# An antibody Fv against a Sphingobium head-tail joining protein

This site offers an antibody few large side chains to grip. It is mostly a loop of glycines, alanines and other small residues, beside a modest hydrophobic patch on the strands and a few charges. A binder must fit that shallow surface and satisfy its exposed backbone groups.

The target, a head-tail joining protein from an unclassified Sphingobium, or possibly one domain of it: MRPDEEAALADIRAAFSETVIYTGAGLASKPIPAVRMEDGAPAFQGAGSTLRKITFEIAQADLPSEPRKGDLLVSDGVECKVIDRTRRDDVAAWWLVVQA

The starting Fv: VH: DVQLQESGPSLVKPSQTLSLTCSVTGDSVTSQAWSWIRKFPGNRLEYMGYVNENGDSLYNPSLKSRISITRDTSKNQYYLDLNSVTTEDTATYYCANILLEYWGQGTLVTVSA VL: DIVLTQSPATLSVTPGNSVSLSCRASQSVGYILHWYQQKSHESPRLLIKFANKRISGIPSRFSGSGSGTDFTLSINSVETEDFGMYFCQQDYNQRFTFGGGTKLEIK

The predicted pose of the binder on its target:
Amino acid sequence: MRPDEEAALADIRAAFSETVIYTGAGLASKPIPAVRMEDGAPAFQGAGSTLRKITFEIAQADLPSEPRKGDLLVSDGVECKVIDRTRRDDVAAWWLVVQA
Amino acid sequence: DVQLQESGPSLVKPSQTLSLTCSVTGDSVTSQAWSWIRKFPGNRLEYMGYVNENGDSLYNPSLKSRISITRDTSKNQYYLDLNSVTTEDTATYYCANILLEYWGQGTLVTVSA
Amino acid sequence: DIVLTQSPATLSVTPGNSVSLSCRASQSVGYILHWYQQKSHESPRLLIKFANKRISGIPSRFSGSGSGTDFTLSINSVETEDFGMYFCQQDYNQRFTFGGGTKLEIK
């Protein structure tokens, strides 16, 4: 990634990020910036069931190592477990699917 | 289910190094960070430090010059070394995971001449 | 270093009555404050995490509240099995500290 592209990504992340408290990947209850990426309405599961899946984008530079399933992410007081992760080298980030 | 068990000597002489082992079962020592905590006579708890998923350690600043926390991934164990002990280091020593959810049963270490 | 001050140091209660235990942080820890029980000859037991989230298997008579610097553990209708030490603990930003504890004893 070129330096000017890295600077632009940092500006976008700063504008849209929230602080989450992350435990895992070498961190312990560490406040880090994360961008919430909700792809619309809750997953439809039929009557009486709602699954909450949220994707957070976290810069690779903010995680000392690879995030794992079971890592803890706390957003606005809500405890979420990492259930899936996608490495996005094109934007130097991890996309973490979490579930409350 | 995760289980933790401390082992090591129950008596250490002043100026020596206190060395303890925590054996982890039900999880890998590389899957998360792992902690040492001690409880002094009089019920005061002190967090000593942890070794993380990458093998890097973070220590309580009050212990920084005397403490080492390491691990052995082949044995699924992690260790506490506390140098130059005094009678003030007499305590029950616990191992625990990073979130302090799973604790060993503790081992009393007495520092006495 | 974040100091947690628990009060009172000792709390005497008749079983069936309710109590509140206080934990005050020297600076804000947000909601990153946890409560433990330790009975004689046992390891600490996590009761409440993140100020108010009761751990699975902990009786509903235990509840936590607060944020920032002032936190409370409440025990409704204390039972004889509840006597022992209670500690608060924070680990905001990788810095772990414990409160001095409150001893809950029979009146």

Numbering is sequential along each chain, with no antibody scheme. All structures and effects on binding come from computation, and none from experiment. Each design is built on and compared with the template, the best design so far.

## The light chain on the loop and strands

Light-chain Q94->M replaces a residue that lies against target A28 and hydrogen-bonds to its backbone. One would expect this variant to bind far more weakly than the template. No reliable pose emerges, plausibly because methionine cannot supply glutamine's side-chain hydrogen bond.

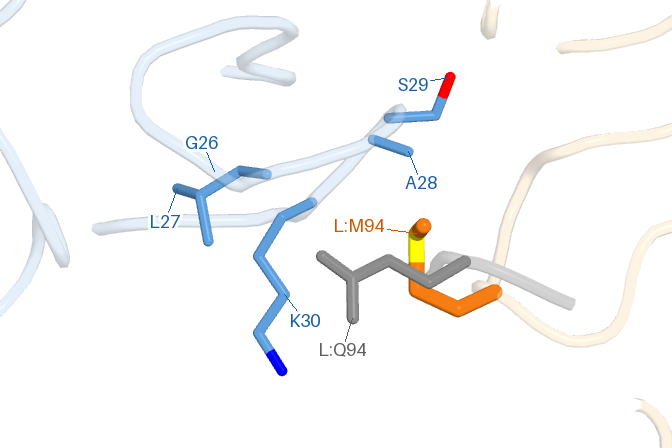
Light-chain Q94->M overlaid on the template pose near target G26 to K30, with the old side chain gray, the new orange and target residues blue. In every panel, a dashed line is a polar contact in that particular model; a bond that most other predictions lack is treated as absent in the text.

In light-chain K49->E/F50->W, the lysine forms a salt bridge with target E79, and the phenylalanine covers L72, V74 and E79. The pair makes predicted binding much weaker, and the pose becomes uncertain. Charge repulsion is a likely cause, though the larger ring may contribute.

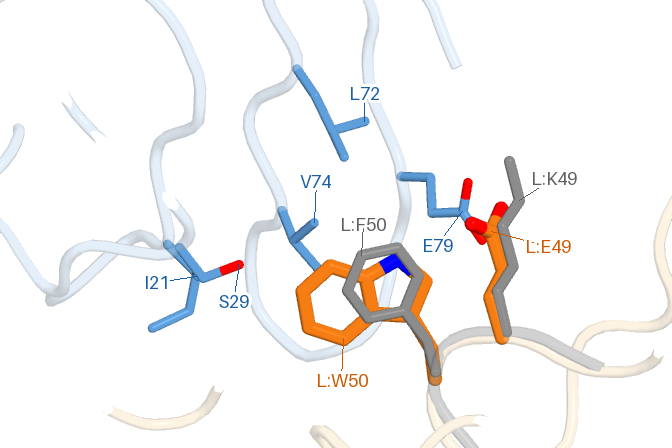
Light-chain K49->E/F50->W overlaid on the template pose near target L72, V74 and E79.

Light-chain N93 pairs backbones with target S29, hydrogen-bonds to K30 and rests on P31. Given N93->W, modelled binding drops sharply. The binder has no dependable placement, perhaps because an indole cannot fit where the backbones run so close.

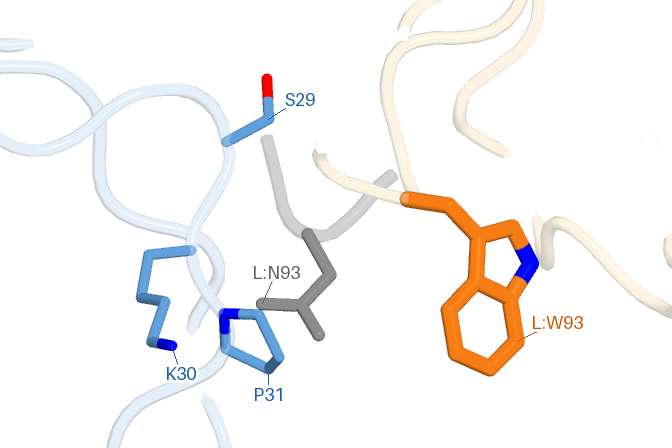
Light-chain N93->W overlaid on the template pose near target S29, K30 and P31.

## The heavy chain near R68 and the loop

Heavy-chain T30->W changes a residue whose backbone hydrogen-bonds to target R68. The predicted outcome is essentially no change, and the template stays. The bond survives, as suits a contact that needs no particular side chain.

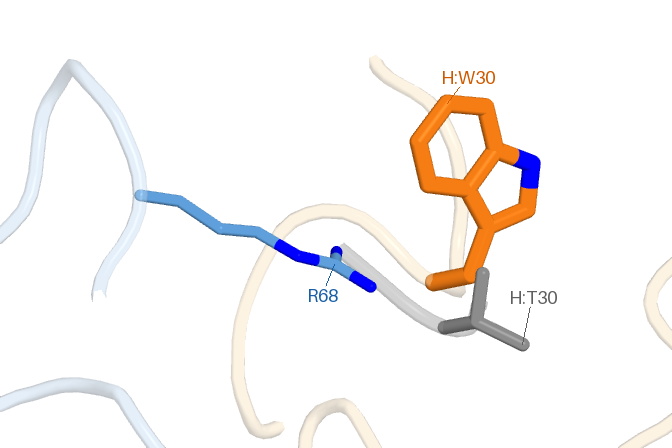
Heavy-chain T30->W beside target R68.

Heavy-chain S31->D/I98->L alters a serine grazing target R68 and an isoleucine against A28. The computed call is a gain, and this design becomes the template. D31 forms a salt bridge with R68 and L98 keeps the A28 contact, although heavy-chain L99 loses its packing on L72 and light-chain N93 its bond to K30. Charge pairing or a better leucine fit could be responsible.

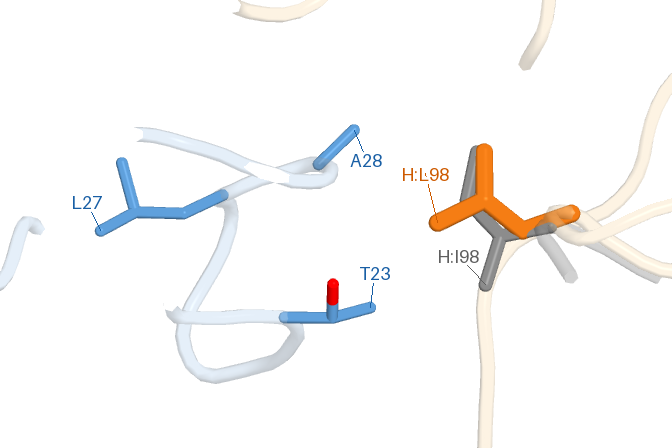
Heavy-chain I98->L near target T23, L27 and A28.

Heavy-chain E53->V/light-chain N93->M replaces a glutamate that touches target G24, close to the like charge of D71, and the asparagine against S29 and P31. One would expect much weaker binding. The model finds no convincing pose; any relief of repulsion may be outweighed by losing polar groups beside the loop.

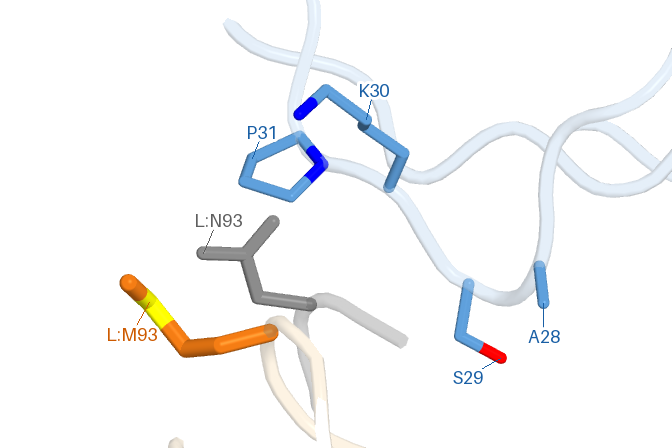
Light-chain N93->M overlaid on the template pose near target A28 to P31.

## The strand patch and the binder's central loops

Light-chain I32 rests on target I21. I32->Q makes predicted binding stronger and joins the template. Glutamine keeps that contact, while heavy-chain N52 gains a hydrogen bond to the G26 backbone. Light-chain D91 packs against S29, and light-chain Y31 trades V74 for D76. An unbranched side chain may let the interface settle more closely.

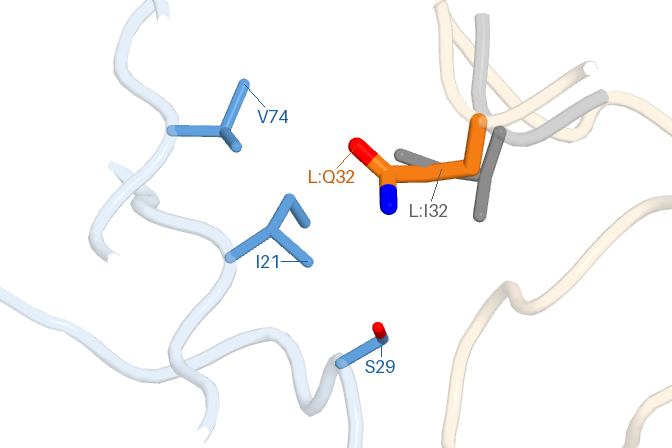
Light-chain I32->Q near target I21, S29 and V74.

In heavy-chain L99->R/light-chain Y92->T, the leucine skims target T23, S29 and L72, and the tyrosine covers I21 and P31. Modelled binding falls steeply, with no trustworthy pose. Burying a charge and removing a broad ring could each be costly.

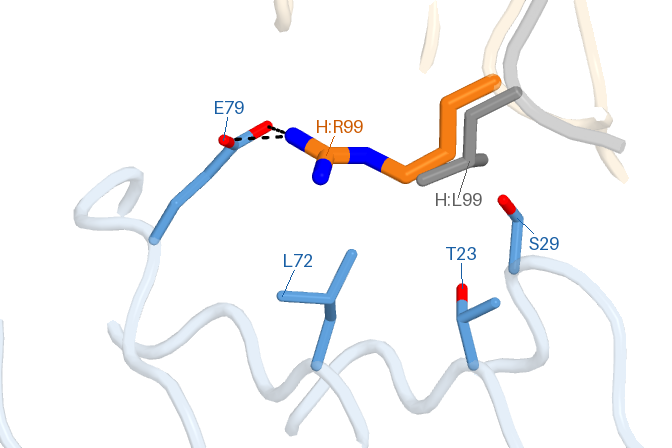
Heavy-chain L99->R near target T23, S29, L72 and E79.

Heavy-chain L99->I/light-chain F96->G changes the same leucine and a ring lying on target A28. The predicted outcome is a large decline, and the pose is unresolved. Glycine probably leaves a hollow beside A28, but isoleucine's branching may also matter.

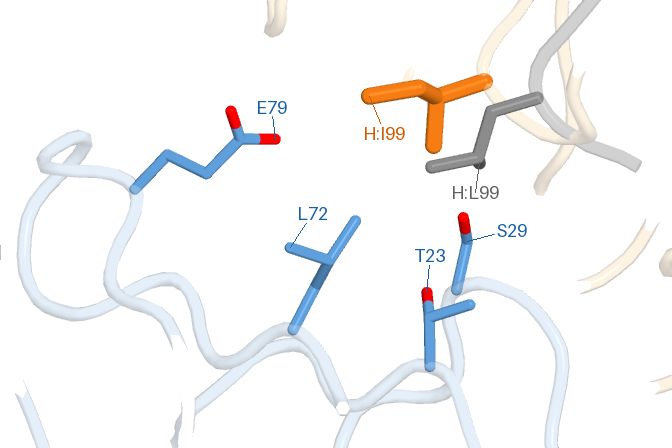
Heavy-chain L99->I near target T23, S29, L72 and E79.

Heavy-chain A33->G/light-chain R95->Q involves two residues without steady target contact. The computed call is a gain, and both enter the template. Neither new residue holds a contact either, though heavy-chain L99 now packs against T23. The contacts do not explain the gain well; an indirect effect on loop shape is possible.

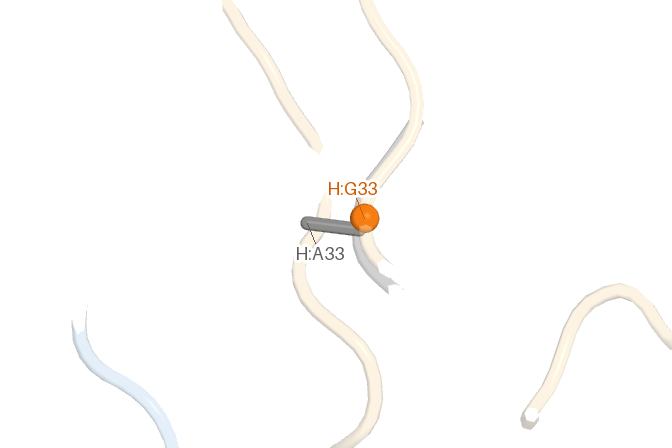
Heavy-chain A33->G, with no target residue near enough to draw.

Heavy-chain L98->V/light-chain D91->N replaces residues against target A28 and S29, respectively. One would expect this variant to bind more weakly. N91 adds a hydrogen bond to S29 and heavy-chain D31 bridges to R68, but V98 only brushes T23 and A28, and heavy-chain E53 nears D71. Lost packing and repulsion may outweigh the additions.

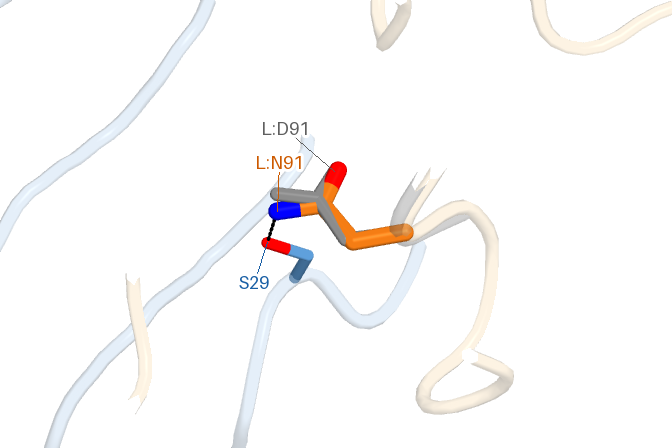
Light-chain D91->N beside target S29.

## The charged rim

In heavy-chain D31->H/light-chain F50->R, the aspartate only grazes target R68 in this template, while the ring covers V74 and E79. The pair makes predicted binding far weaker, leaving no reliable pose. Arginine could in principle pair with E79, but probably covers V74 poorly; histidine's share is unknown.

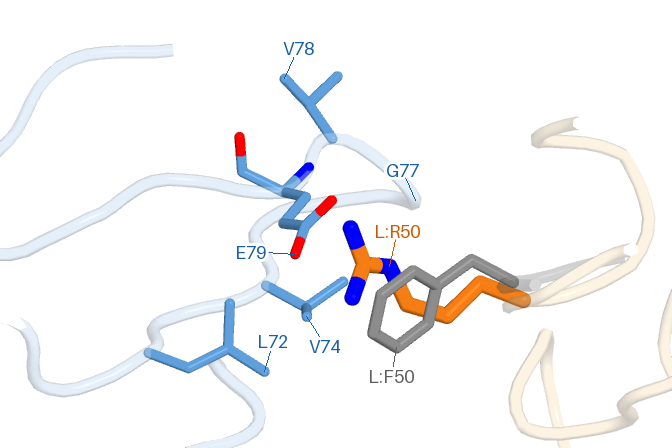
Light-chain F50->R overlaid on the template pose near target L72, V74 and E79.

Light-chain Y31 lies on target D76 and G77, and light-chain K53 just reaches G77. Given Y31->W/K53->H, modelled binding drops heavily. H53 hydrogen-bonds to the G77 backbone and new bonds form to S29, but W31 holds no steady contact. Light-chain F50 loses its packing on E79, light-chain Y92 leaves I21, and heavy-chain N52 loses its G26 bond, suggesting a shifted fit.

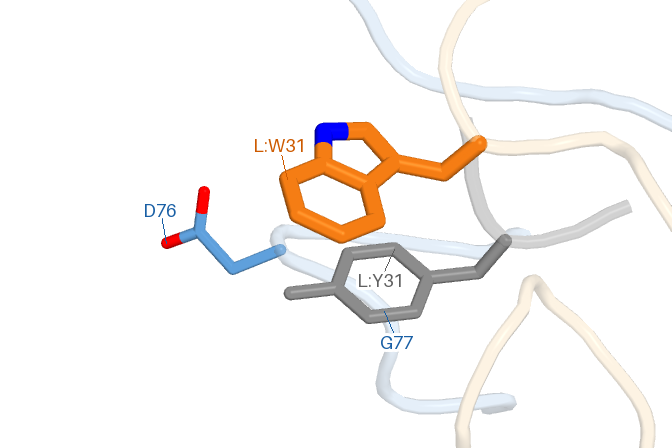
Light-chain Y31->W near target D76 and G77.

## The heavy chain around T23 and A28

Heavy-chain Y50->V/N52->S shortens a tyrosine against target A28 and the asparagine bonded to the G26 backbone. The predicted outcome is a large decline. V50 loses contact, and S52 touches G26 without that bond. Both likely lack the necessary reach.

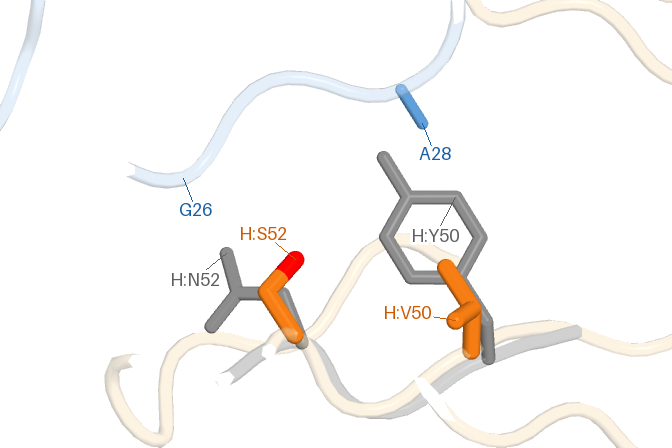
Heavy-chain Y50->V/N52->S near target G26 and A28.

Heavy-chain L98->F/L99->E replaces the leucines on target A28 and T23. The computed call is a large loss, with no credible pose. The ring may crowd the loop, and glutamate may be poorly solvated near L72.

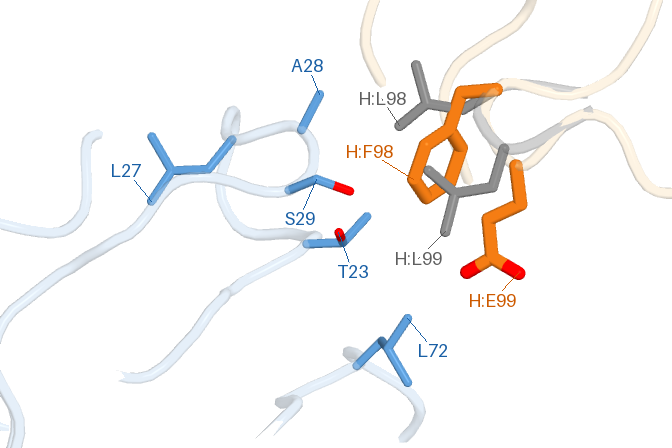
Heavy-chain L98->F/L99->E overlaid on the template pose near target T23, A28 and L72.

Heavy-chain L99->S changes only the leucine on target T23. One would expect weaker binding. Serine makes no steady contact, and heavy-chain N52 loses its G26 bond, though light-chain D91 gains one to S29. Leucine's nonpolar reach appears useful here.

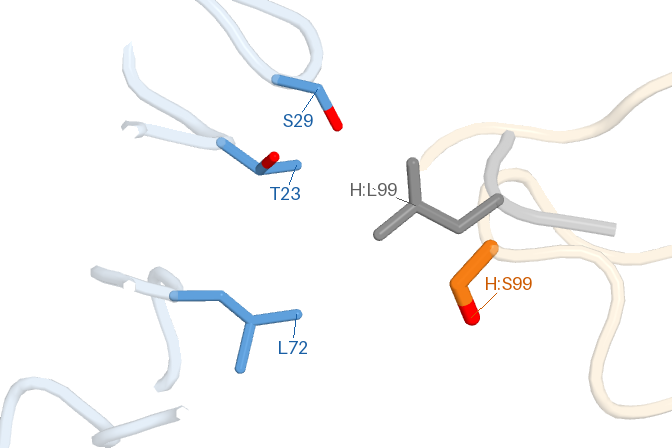
Heavy-chain L99->S near target T23, S29 and L72.

Heavy-chain N54->D/L99->V alters an asparagine hydrogen-bonded to target S65 and the leucine on T23. The pair makes predicted binding much weaker. D54 keeps the bond and adds a salt bridge to R68, but V99 merely skims T23 and L72. Heavy-chain N52 loses its G26 bond and light-chain Y31 leaves D76 and G77. Poorer packing may be responsible, or the added acid, as heavy-chain E53 also nears D71.

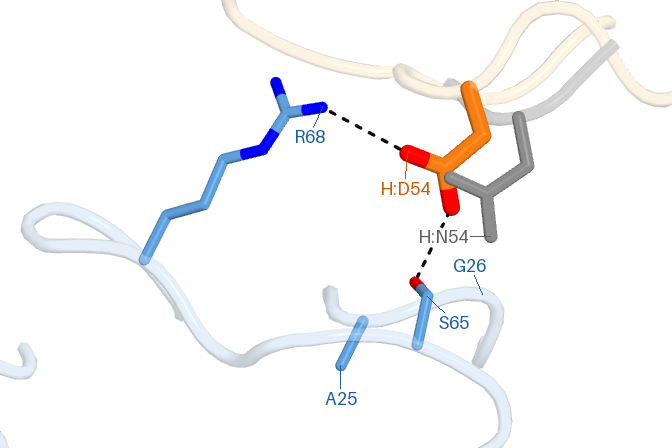
Heavy-chain N54->D near target A25, G26, S65 and R68.

## What the site asks of a binder

The best design carries heavy-chain S31->D/A33->G/I98->L and light-chain I32->Q/R95->Q. It has a confidently modelled interface and is predicted to bind far better than the start.

Its sequence: VH: DVQLQESGPSLVKPSQTLSLTCSVTGDSVTDQGWSWIRKFPGNRLEYMGYVNENGDSLYNPSLKSRISITRDTSKNQYYLDLNSVTTEDTATYYCANLLLEYWGQGTLVTVSA VL: DIVLTQSPATLSVTPGNSVSLSCRASQSVGYQLHWYQQKSHESPRLLIKFANKRISGIPSRFSGSGSGTDFTLSINSVETEDFGMYFCQQDYNQQFTFGGGTKLEIK

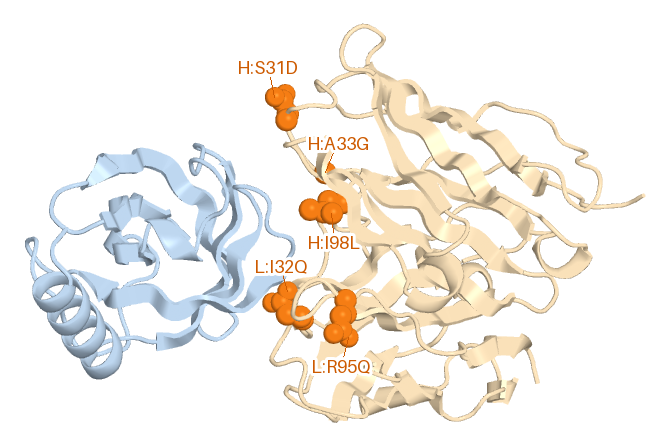
The final complex, with the target pale blue, the binder pale orange and side chains that differ from the start as orange spheres.

The predictions favor polar partners for the target's G24 to S29 loop: heavy-chain N52 and E53 and light-chain N93 and Q94 hydrogen-bond to its backbone. They also favor enclosing A28 with heavy-chain Y50 and L98 and light-chain F96, and meeting T23 with leucine at heavy-chain 99.

On the light chain, they favor glutamine at 32 against target I21, the rings of Y31, F50 and Y92 over G77, V74 and P31, and a positive K49 opposite E79. Heavy-chain 30 tolerates bulk, while the salt bridge from heavy-chain D31 to R68 comes and goes.

The models argue against large nonpolar replacements at light-chain 93 and 94, shrinking the side chains around A28 and T23, placing charge at heavy-chain 99, and giving up packing for an extra polar bond. Much of this rests on paired changes, so it is firmest for light-chain Q94, N93 and Q32 and heavy-chain L99, whose positions are each tested alone.